A lone phenylalanine is the only aromatic residue in this site on UPF0235 protein CU100_00970 from Phyllobacterium. It lies on a strand near the N-terminus, and the site also takes in a helix bearing alanines, a leucine and charged side chains. The binder is an antibody Fv.

Target: MALWFREELDGIILFVRLTPRSAKDAIKGIKAAESGRYHLQVRVRAVPEDGKANLALVRLLSKWLDVAVRDMTIVSGATSRLKHIKISGDAEELALKLAALAPPET

Starting design: VH: EVQLVQSGAEVKKPGSSVKVSCKASGGSLSSRRVNWVRQAPGQGLEWMGGISPVFGRTNYAQKFQGRVTITADESTSTAYMELSSLRSEDTAVYFCARKDSSSPERSRIWGQGTMVTVSS VL: QSVLTQPPSASGTPGLRVTISCSGSSSDIDILRVNWYQHLPGTAPKLLIHSFDYRPSGVPDRFSGSKSGTSASLAISGLQSEDEADYYCAALDYEGLAYVFGGGTKLTVL

The two are predicted to dock like this:
Amino acid sequence: MALWFREELDGIILFVRLTPRSAKDAIKGIKAAESGRYHLQVRVRAVPEDGKANLALVRLLSKWLDVAVRDMTIVSGATSRLKHIKISGDAEELALKLAALAPPET
Amino acid sequence: EVQLVQSGAEVKKPGSSVKVSCKASGGSLSSRRVNWVRQAPGQGLEWMGGISPVFGRTNYAQKFQGRVTITADESTSTAYMELSSLRSEDTAVYFCARKDSSSPERSRIWGQGTMVTVSS
Amino acid sequence: QSVLTQPPSASGTPGLRVTISCSGSSSDIDILRVNWYQHLPGTAPKLLIHSFDYRPSGVPDRFSGSKSGTSASLAISGLQSEDEADYYCAALDYEGLAYVFGGGTKLTVL
């Protein structure tokens, strides 16, 4: 399985590639970046200004994963399209949930 | 300070079913995944399945799919594992396990184990 | 088949160091979090190490975990006779949506 997340002690880290200024907010699939790391491909309508795209990303993921926004933090790549997002919670439960929801590889 | 207390040992005939209970008591309780693990004599630990009350999902090891049913009753803080169509190979000690949500390290709490003997 | 492979046995001399390996399938071990359990017959398993190298409070600091490439290792330094036990690595299998134990390693202390 192409893995787009990693377990940590108190949650998980999502690997995300964000495309702002898109026609719609959508989860598109999983794809390898040039580093070889797989990332969840996410599109948002929001512009990449003043954290608007980042906020739209977190809200979209919160709805998709049924996880509270307060439990999600962009821990790397705040100004980059390649982002690491920490989801706080039970790491094993979150990992099983993410594995069950895994979108197709593109 | 949460403790997991399992039901007592059972002797069963081949083809029958067993239902083991796992009750959480003492301390603060959280709605966490309950896992079931067994060990047959001379064998290693084997995960059978688990239930997540928060996510409403059960997961079973492929080996037990169709024979195992794991349920939980939140009103009594009790989880159950039922194994049907018992064979002699199902003779084992059965454990329930849950994370200790009161611990900063999120250590695991195990029940004392339930011996199930399947013999004809 | 098991996703996690351990040697079936290991031995060590009191006061010395022993290492027990745990190898996963090549594709997933890099991002999996491996847990280590000590199991004494007649008792419940005890969590020694989780997330490769995190040791819960109450576990002696002579137990340590590490990761290298496609494998995880449990090391026991200052080996004691009471360390004689079965040791299991364990991790989630995301493909099968299942938890997996390794086959276990029986540690003998001479």
């Amino acid at each position: 399985m192409a893995l787009w997340f990693r377990e940590e002690l108190d949650g998980i880290i999502l690997f995300v590639r964000l495309t702002p200024r898109s026609a719609k907010d959508a989860i598109k699939g999983i794809k390898a970046a040039e580093s070889g790391r797989y990332h969840l491909q996410v599109r948002v309508r929001a512009v990449p200004e003043d954290g608007k795209a980042n906020l739209a990303l977190v809200r979209l993921l919160s709805k998709w994963l049924d996880v509270a926004v307060r439990d999600m933090t962009i821990v790397s790549g705040a100004t980059s399209r390649l982002k690491h997002i920490k989801i706080s919670g039970d790491a094993e439960e979150l990992a099983l949930k993410l594995a069950a929801l895994a979108p197709p590889e593109t | 300070e949460v403790q997991l207390v399992q039901s007592g040992a059972e002797v069963k005939k081949p083809g029958s079913s067993v239902k083991v209970s796992c009750k959480a008591s003492g301390g603060s309780l959280s709605s966490r995944r309950v896992n079931w693990v067994r060990q047959a004599p001379g064998q290693g630990l084997e995960w059978m399945g688990g239930i997540s009350p928060v996510f409403g999902r059960t997961n079973y090891a492929q080996k037990f799919q169709g024979r195992v049913t794991i349920t939980a009753d939140e009103s009594t803080s009790t989880a159950y594992m039922e194994l049907s169509s018992l064979r002699s190979e199902d003779t084992a000690v059965y454990f329930c396990a849950r994370k200790d949500s009161s611990s900063p390290e999120r250590s695991r709490i195990w029940g004392q184990g339930t011996m199930v003997t399947v013999s004809s | 088949q098991s996703v996690l492979t351990q040697p079936p046995s290991a031995s060590g001399t009191p006061g010395l160091r022993v290492t027990i390996s745990c190898s996963g399938s090549s594709s997933d071990i890099d991002i999996l979090r491996v847990n280590w359990y000590q199991h004494l017959p007649g008792t419940a398993p005890k969590l020694l190490i989780h997330s490769f190298d995190y040791r819960p409070s109450g576990v002696p600091d002579r137990f340590s975990g590490s990761k290298s490439g496609t494998s995880a290792s449990l090391a026991i330094s200052g080996l004691q006779s009471e360390d004689e036990a079965d040791y299991y690595c364990a991790a989630l299998d995301y493909e099968g949506l299942a938890y997996v134990f390794g086959g276990g390693t029986k540690l003998t202390v001479l």

Every structure and binding outcome here is a computed prediction, not a measurement. Numbering runs sequentially along each chain. Binder residues are marked VH or VL, and unmarked ones belong to the target. The starting design is our first lead.

## VH R57S

VH Arg57, in CDR-H2, only grazes Ala100 on the target helix. Carrying R57S, the binder is predicted to attach about as firmly as before. The serine finds no steady partner, so the arginine probably contributes little in this pose. We keep the current lead.

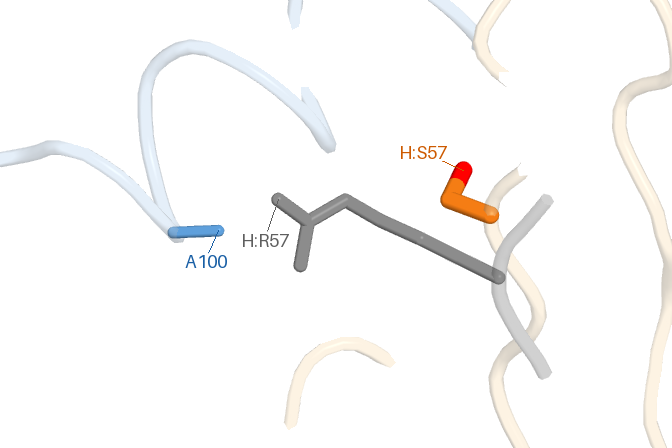
VH R57S near Ala100, with the old side chain gray, the new one orange and target residues blue. Dashes in these pictures mark polar contacts in a single prediction; some don't hold up in repeat predictions, and the text doesn't count them.

## VL L97F

VL Leu97, in CDR-L3, rests against Ala99 and Ala100. Introducing L97F severely impairs predicted binding. The candidate has no reliable pose to inspect, but alanines leave the helix surface shallow, and a rigid ring may be too bulky to lie there.

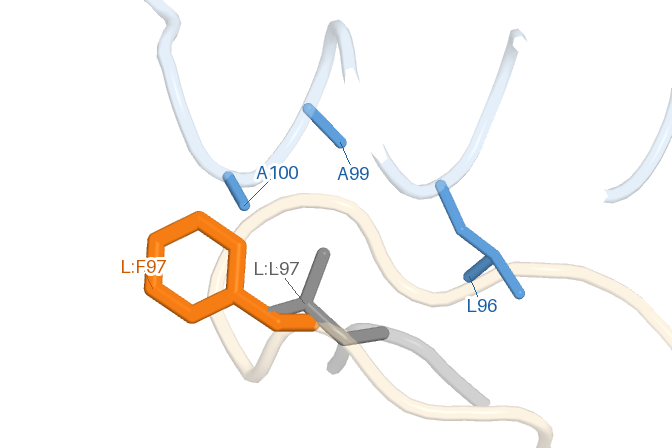
VL L97F with Leu96, Ala99 and Ala100.

## VL L97G

This swap strips away the same leucine side chain, which covers the alanine pair. With L97G, the Fv becomes a weaker binder in the prediction, though the loss is smaller than with phenylalanine. Its placement is uncertain. Together, the candidates suggest that this patch wants hydrophobic cover of moderate size.

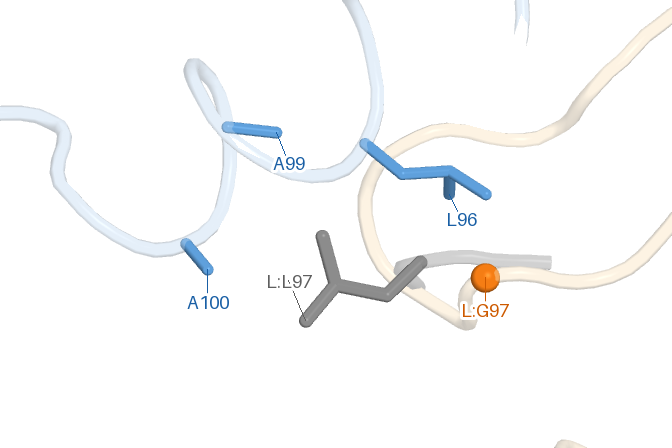
VL L97G with Leu96, Ala99 and Ala100.

## VH F55D

VH Phe55, in CDR-H2, lies against Glu93 and Lys97. The modelled grip of the F55D variant stays about the same. The aspartate sits near the like charge of Glu93, VH Arg33 stops packing on that glutamate, and VL Tyr54 leaves Leu9. A new salt bridge from VL Arg33 to Glu7 may compensate. The swap is not kept.

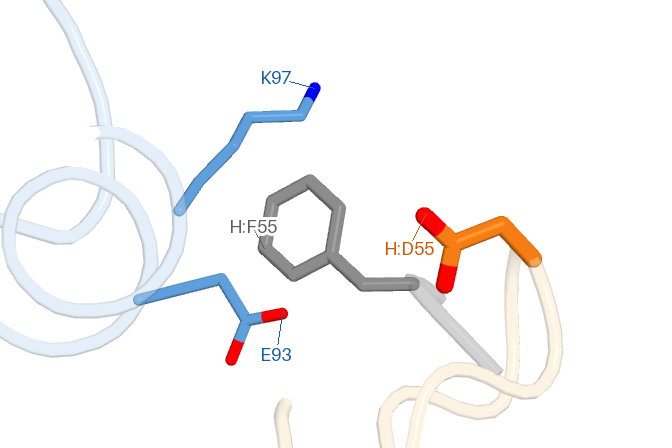
VH F55D with Glu93 and Lys97.

## VL Y94R

VL Tyr94, in CDR-L3, touches Leu3, Phe5, Ala95 and Ala99 and hydrogen-bonds to Glu7. Carrying Y94R, the binder is expected to attach far less firmly. No trustworthy pose emerges. Arginine could in principle pair with Glu7, but it would probably bring charge into a largely nonpolar pocket.

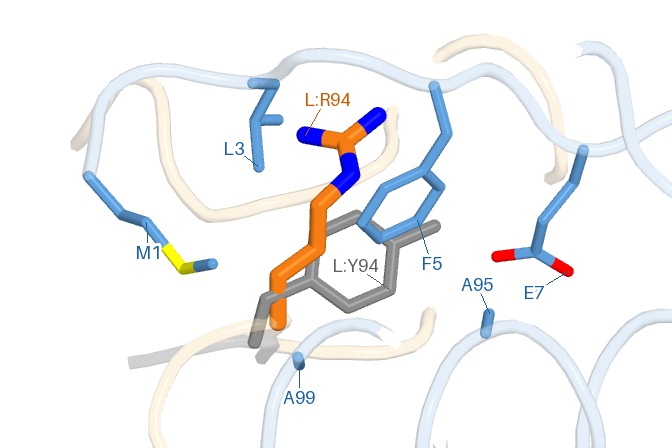
VL Y94R laid onto the earlier pose, with Leu3, Phe5, Glu7, Ala95 and Ala99.

## VL Y94W

Here a larger aromatic replaces the tyrosine that spans the N-terminal strand and the helix. Y94W greatly impairs computed binding, and the complex cannot be placed with confidence. Aromatic character alone seems insufficient: the indole may crowd the pocket, and it lacks a hydroxyl to offer Glu7.

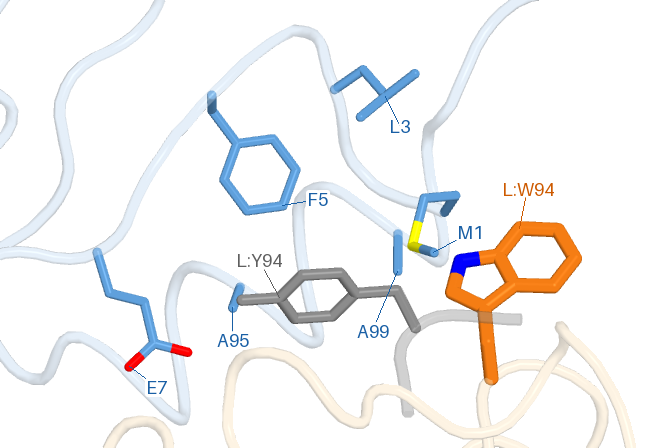
VL Y94W with Leu3, Phe5, Glu7, Ala95 and Ala99.

## VH R33V

VH Arg33, in CDR-H1, lies along Glu93 and forms a salt bridge with it. Once R33V is introduced, the Fv becomes a much weaker predicted binder. The pose is unresolved, but a short, neutral valine cannot supply the charge pairing, which is the likely loss.

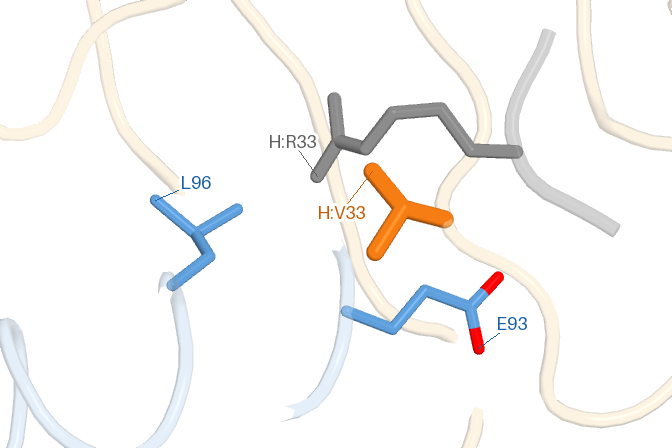
VH R33V with Glu93 and Leu96.

## VH F55H

Histidine now replaces the phenyl ring that leans on Glu93 and Lys97. The predicted grip neither tightens nor loosens appreciably. The imidazole only brushes Asp66 and Glu93, and VH Arg33 again loses its packing on Glu93. Since aspartate is also tolerated, the phenyl ring seems dispensable. The current lead stands.

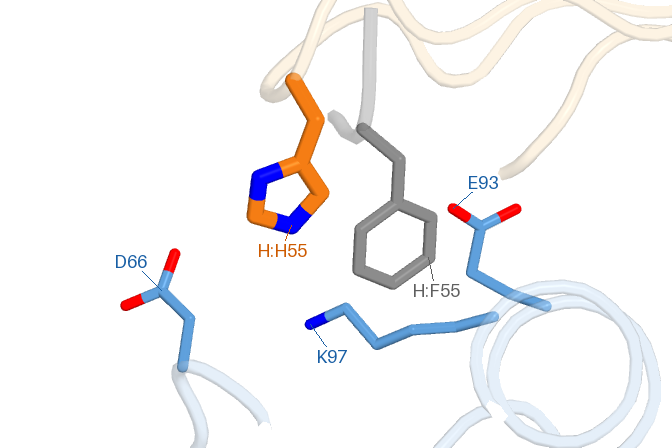
VH F55H with Asp66, Glu93 and Lys97.

## VL Y99R

VL Tyr99, in CDR-L3, makes only glancing contact with Glu92. Carrying Y99R, the binder is predicted to attach less firmly. There is no dependable pose, and so slight a contact does not explain the loss. The tyrosine may support the binder's own loops, or another cation may be unwelcome where VH Lys99 and VH Arg108 already pair with Glu92.

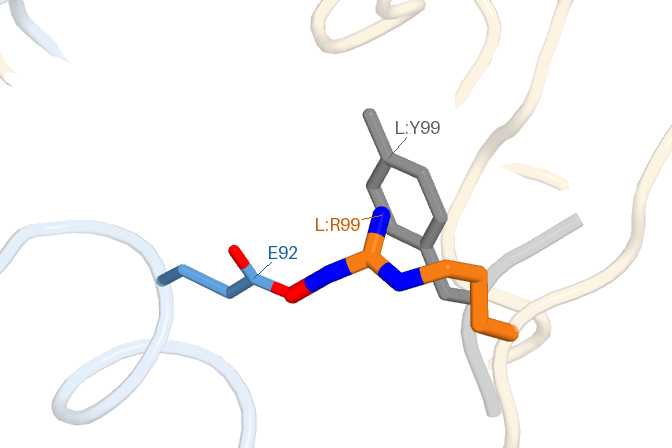
VL Y99R with Glu92.

## VL Y94N

This candidate puts a small amide in place of the tyrosine that contacts Phe5 and Glu7. Y94N sharply impairs predicted binding and leaves the docking uncertain. Asparagine can form hydrogen bonds, but it is probably too short to fill the pocket or reach Glu7.

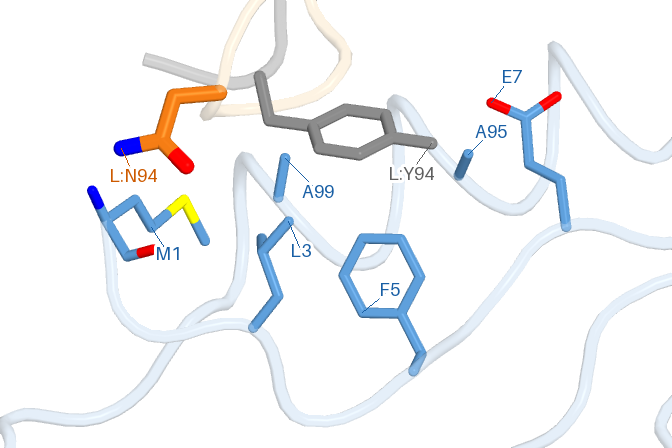
VL Y94N laid onto the earlier pose, with Leu3, Phe5, Glu7, Ala95 and Ala99.

## VL Y94E

Glutamate takes the same tyrosine's place among Leu3, Phe5 and the helix alanines. With Y94E, the Fv is computed to be a far weaker binder, with no convincing pose. A carboxylate would face both nonpolar neighbors and the like charge of Glu7. All the replacements suggest that tyrosine's combination of ring size and hydroxyl is what fits.

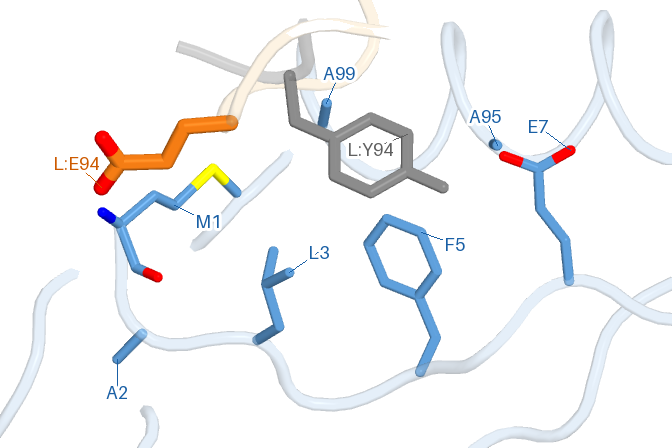
VL Y94E laid onto the earlier pose, with Leu3, Phe5, Glu7, Ala95 and Ala99.

## VH R33K

This swap keeps the positive charge of the arginine paired with Glu93. The predicted grip loosens, though less than with valine. The geometry is unsettled, but the ordering suggests that charge helps and that arginine's longer reach and flat guanidinium add something lysine lacks.

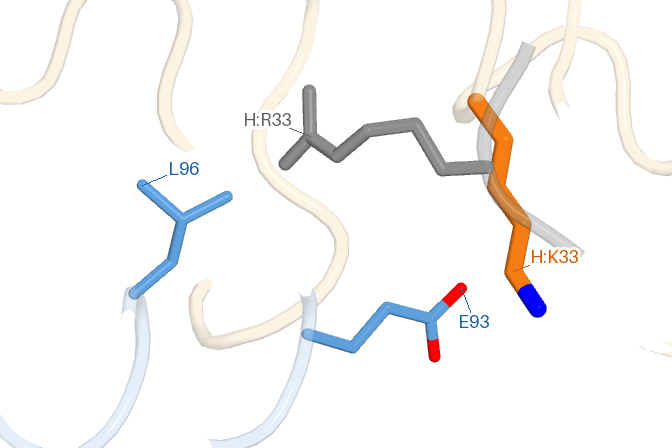
VH R33K with Glu93 and Leu96.

## VL L32G

VL Leu32, in CDR-L1, has no steady contact with the target. Carrying L32G, the binder is predicted to attach far more firmly, and this becomes the current lead.

The glycine has no lasting partner either, but the interface shifts. VH Val54 gains a backbone hydrogen bond to Lys97, and VL Leu97 packs against Leu96. Meanwhile VL Tyr94 loses its packing on Leu3 and Phe5, and VL Glu95 its hydrogen bond to the Met1 backbone. The benefit is presumably indirect: less bulk or a freer backbone may let the Fv settle better against the helix.

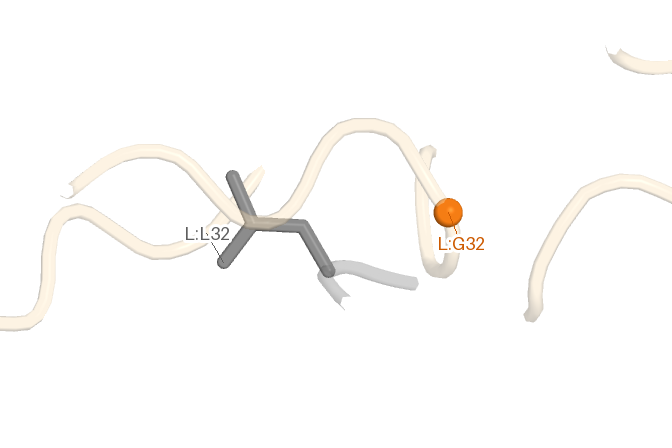
VL L32G, with the old binder laid onto the new pose and no target residue close enough to draw.

## VL A98G

VL Ala98, in CDR-L3, just reaches Leu96. Added to the current lead, A98G improves predicted binding, so both glycines go forward.

The contact with Leu96 stays marginal. Elsewhere, VL Ile29 picks up Leu3 and VL Tyr94 regains Phe5, although VL Arg33 comes near the like charge of Arg6. VH Val54 gives up its bond to Lys97, and VH Phe55 loses packing it had acquired on Leu96 and Ala100. Removing the methyl may let the light chain sit closer to the target's N-terminal segment.

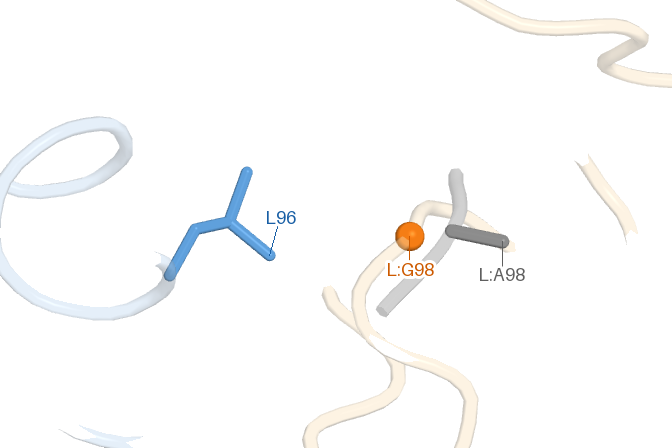
VL A98G with Leu96.

## VH R32K

VH Arg32, in CDR-H1, skims Asp90. Once R32K is introduced, the Fv is predicted to be neither notably tighter nor weaker. The lysine holds no steady contact, while VH Ser103 gains a hydrogen bond to the Leu9 backbone. This position looks peripheral, and the current lead is unchanged.

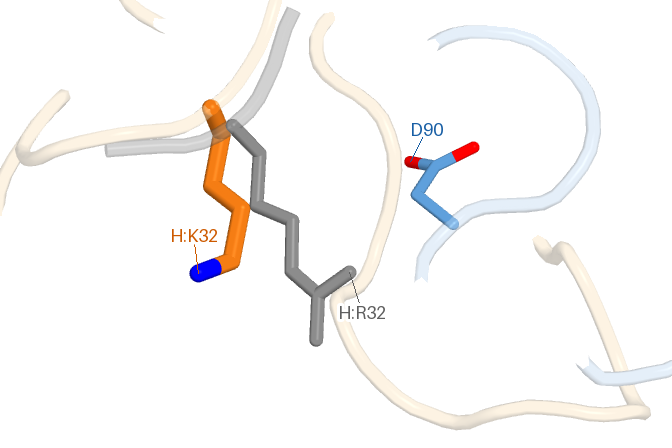
VH R32K with Asp90.

## VL G98R

The newly installed VL Gly98 lies at the edge of contact with Leu96. The modelled grip of the G98R variant loosens greatly, and no credible pose is found. Glycine ahead of alanine, with arginine far behind, suggests little room for a side chain here. The glycine stays.

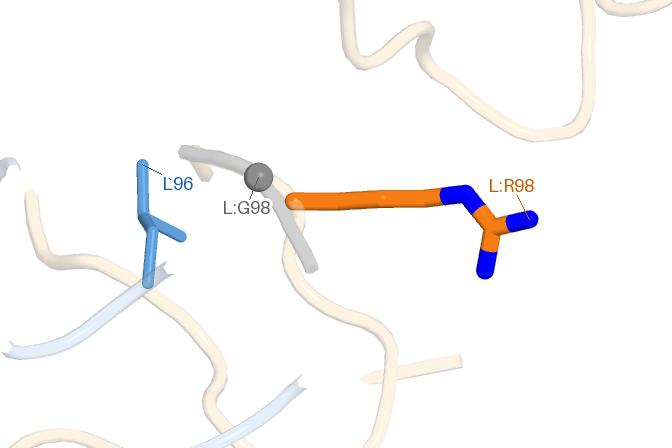
VL G98R laid onto the earlier pose, with Leu96.

## VL I31L

VL Ile31, in CDR-L1, packed on Leu3 at the start but has no steady contact in the current lead. Carrying I31L, the binder is expected to attach with about equal firmness. Leucine also stays clear of the target, which probably explains the indifference. The swap is not kept.

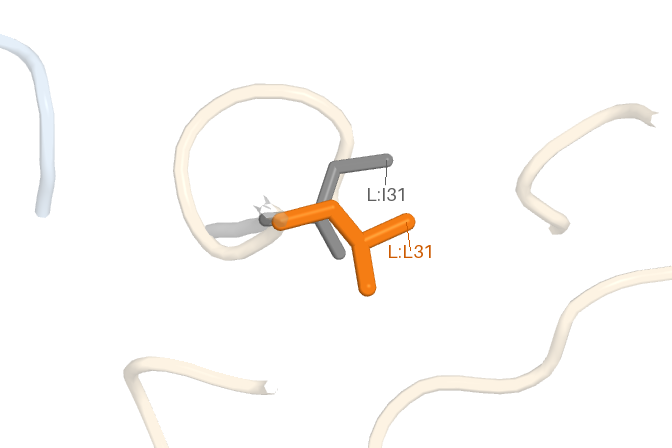
VL I31L, with no target residue close enough to draw.

## What this target wants

The best design carries VL L32G and VL A98G. It is predicted to bind far better than the start, with moderate confidence in the modelled interface.

Final design: VH: EVQLVQSGAEVKKPGSSVKVSCKASGGSLSSRRVNWVRQAPGQGLEWMGGISPVFGRTNYAQKFQGRVTITADESTSTAYMELSSLRSEDTAVYFCARKDSSSPERSRIWGQGTMVTVSS VL: QSVLTQPPSASGTPGLRVTISCSGSSSDIDIGRVNWYQHLPGTAPKLLIHSFDYRPSGVPDRFSGSKSGTSASLAISGLQSEDEADYYCAALDYEGLGYVFGGGTKLTVL

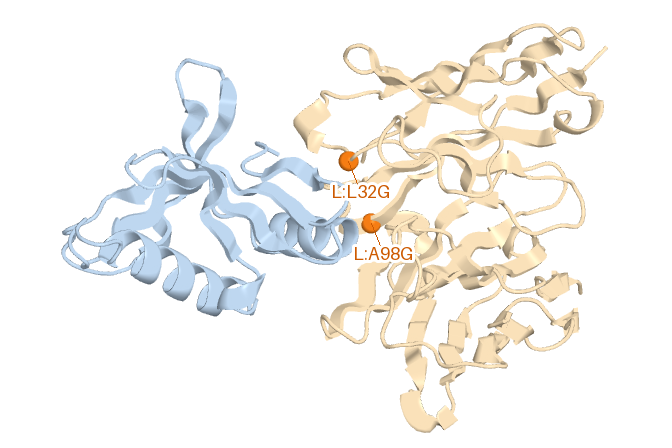
The whole final complex, with the target pale blue, the binder pale orange and the changed positions as orange spheres.

The predictions favor positive charge against the acidic start of the helix, especially arginine at VH 33 for Glu93. VH Lys99 pairs with Asp90 and Glu92, and VH Arg108 with Glu92, though neither was varied. Further along the helix, they favor a medium-sized hydrophobe, leucine at VL 97, over Ala99 and Ala100. Between helix and strand, they favor tyrosine at VL 94, packing on Leu3, Phe5, Ala95 and Ala99 while hydrogen-bonding to Glu7.

Glycine is preferred at VL 32 and VL 98, apparently because it lets the loops seat better. VH 32, 55 and 57 and VL 31 tolerate the swaps tried, without gain. The predictions argue against replacing VL Tyr94 or VH Arg33, even conservatively, against phenylalanine or glycine at VL 97, and against arginine at VL 98 or 99.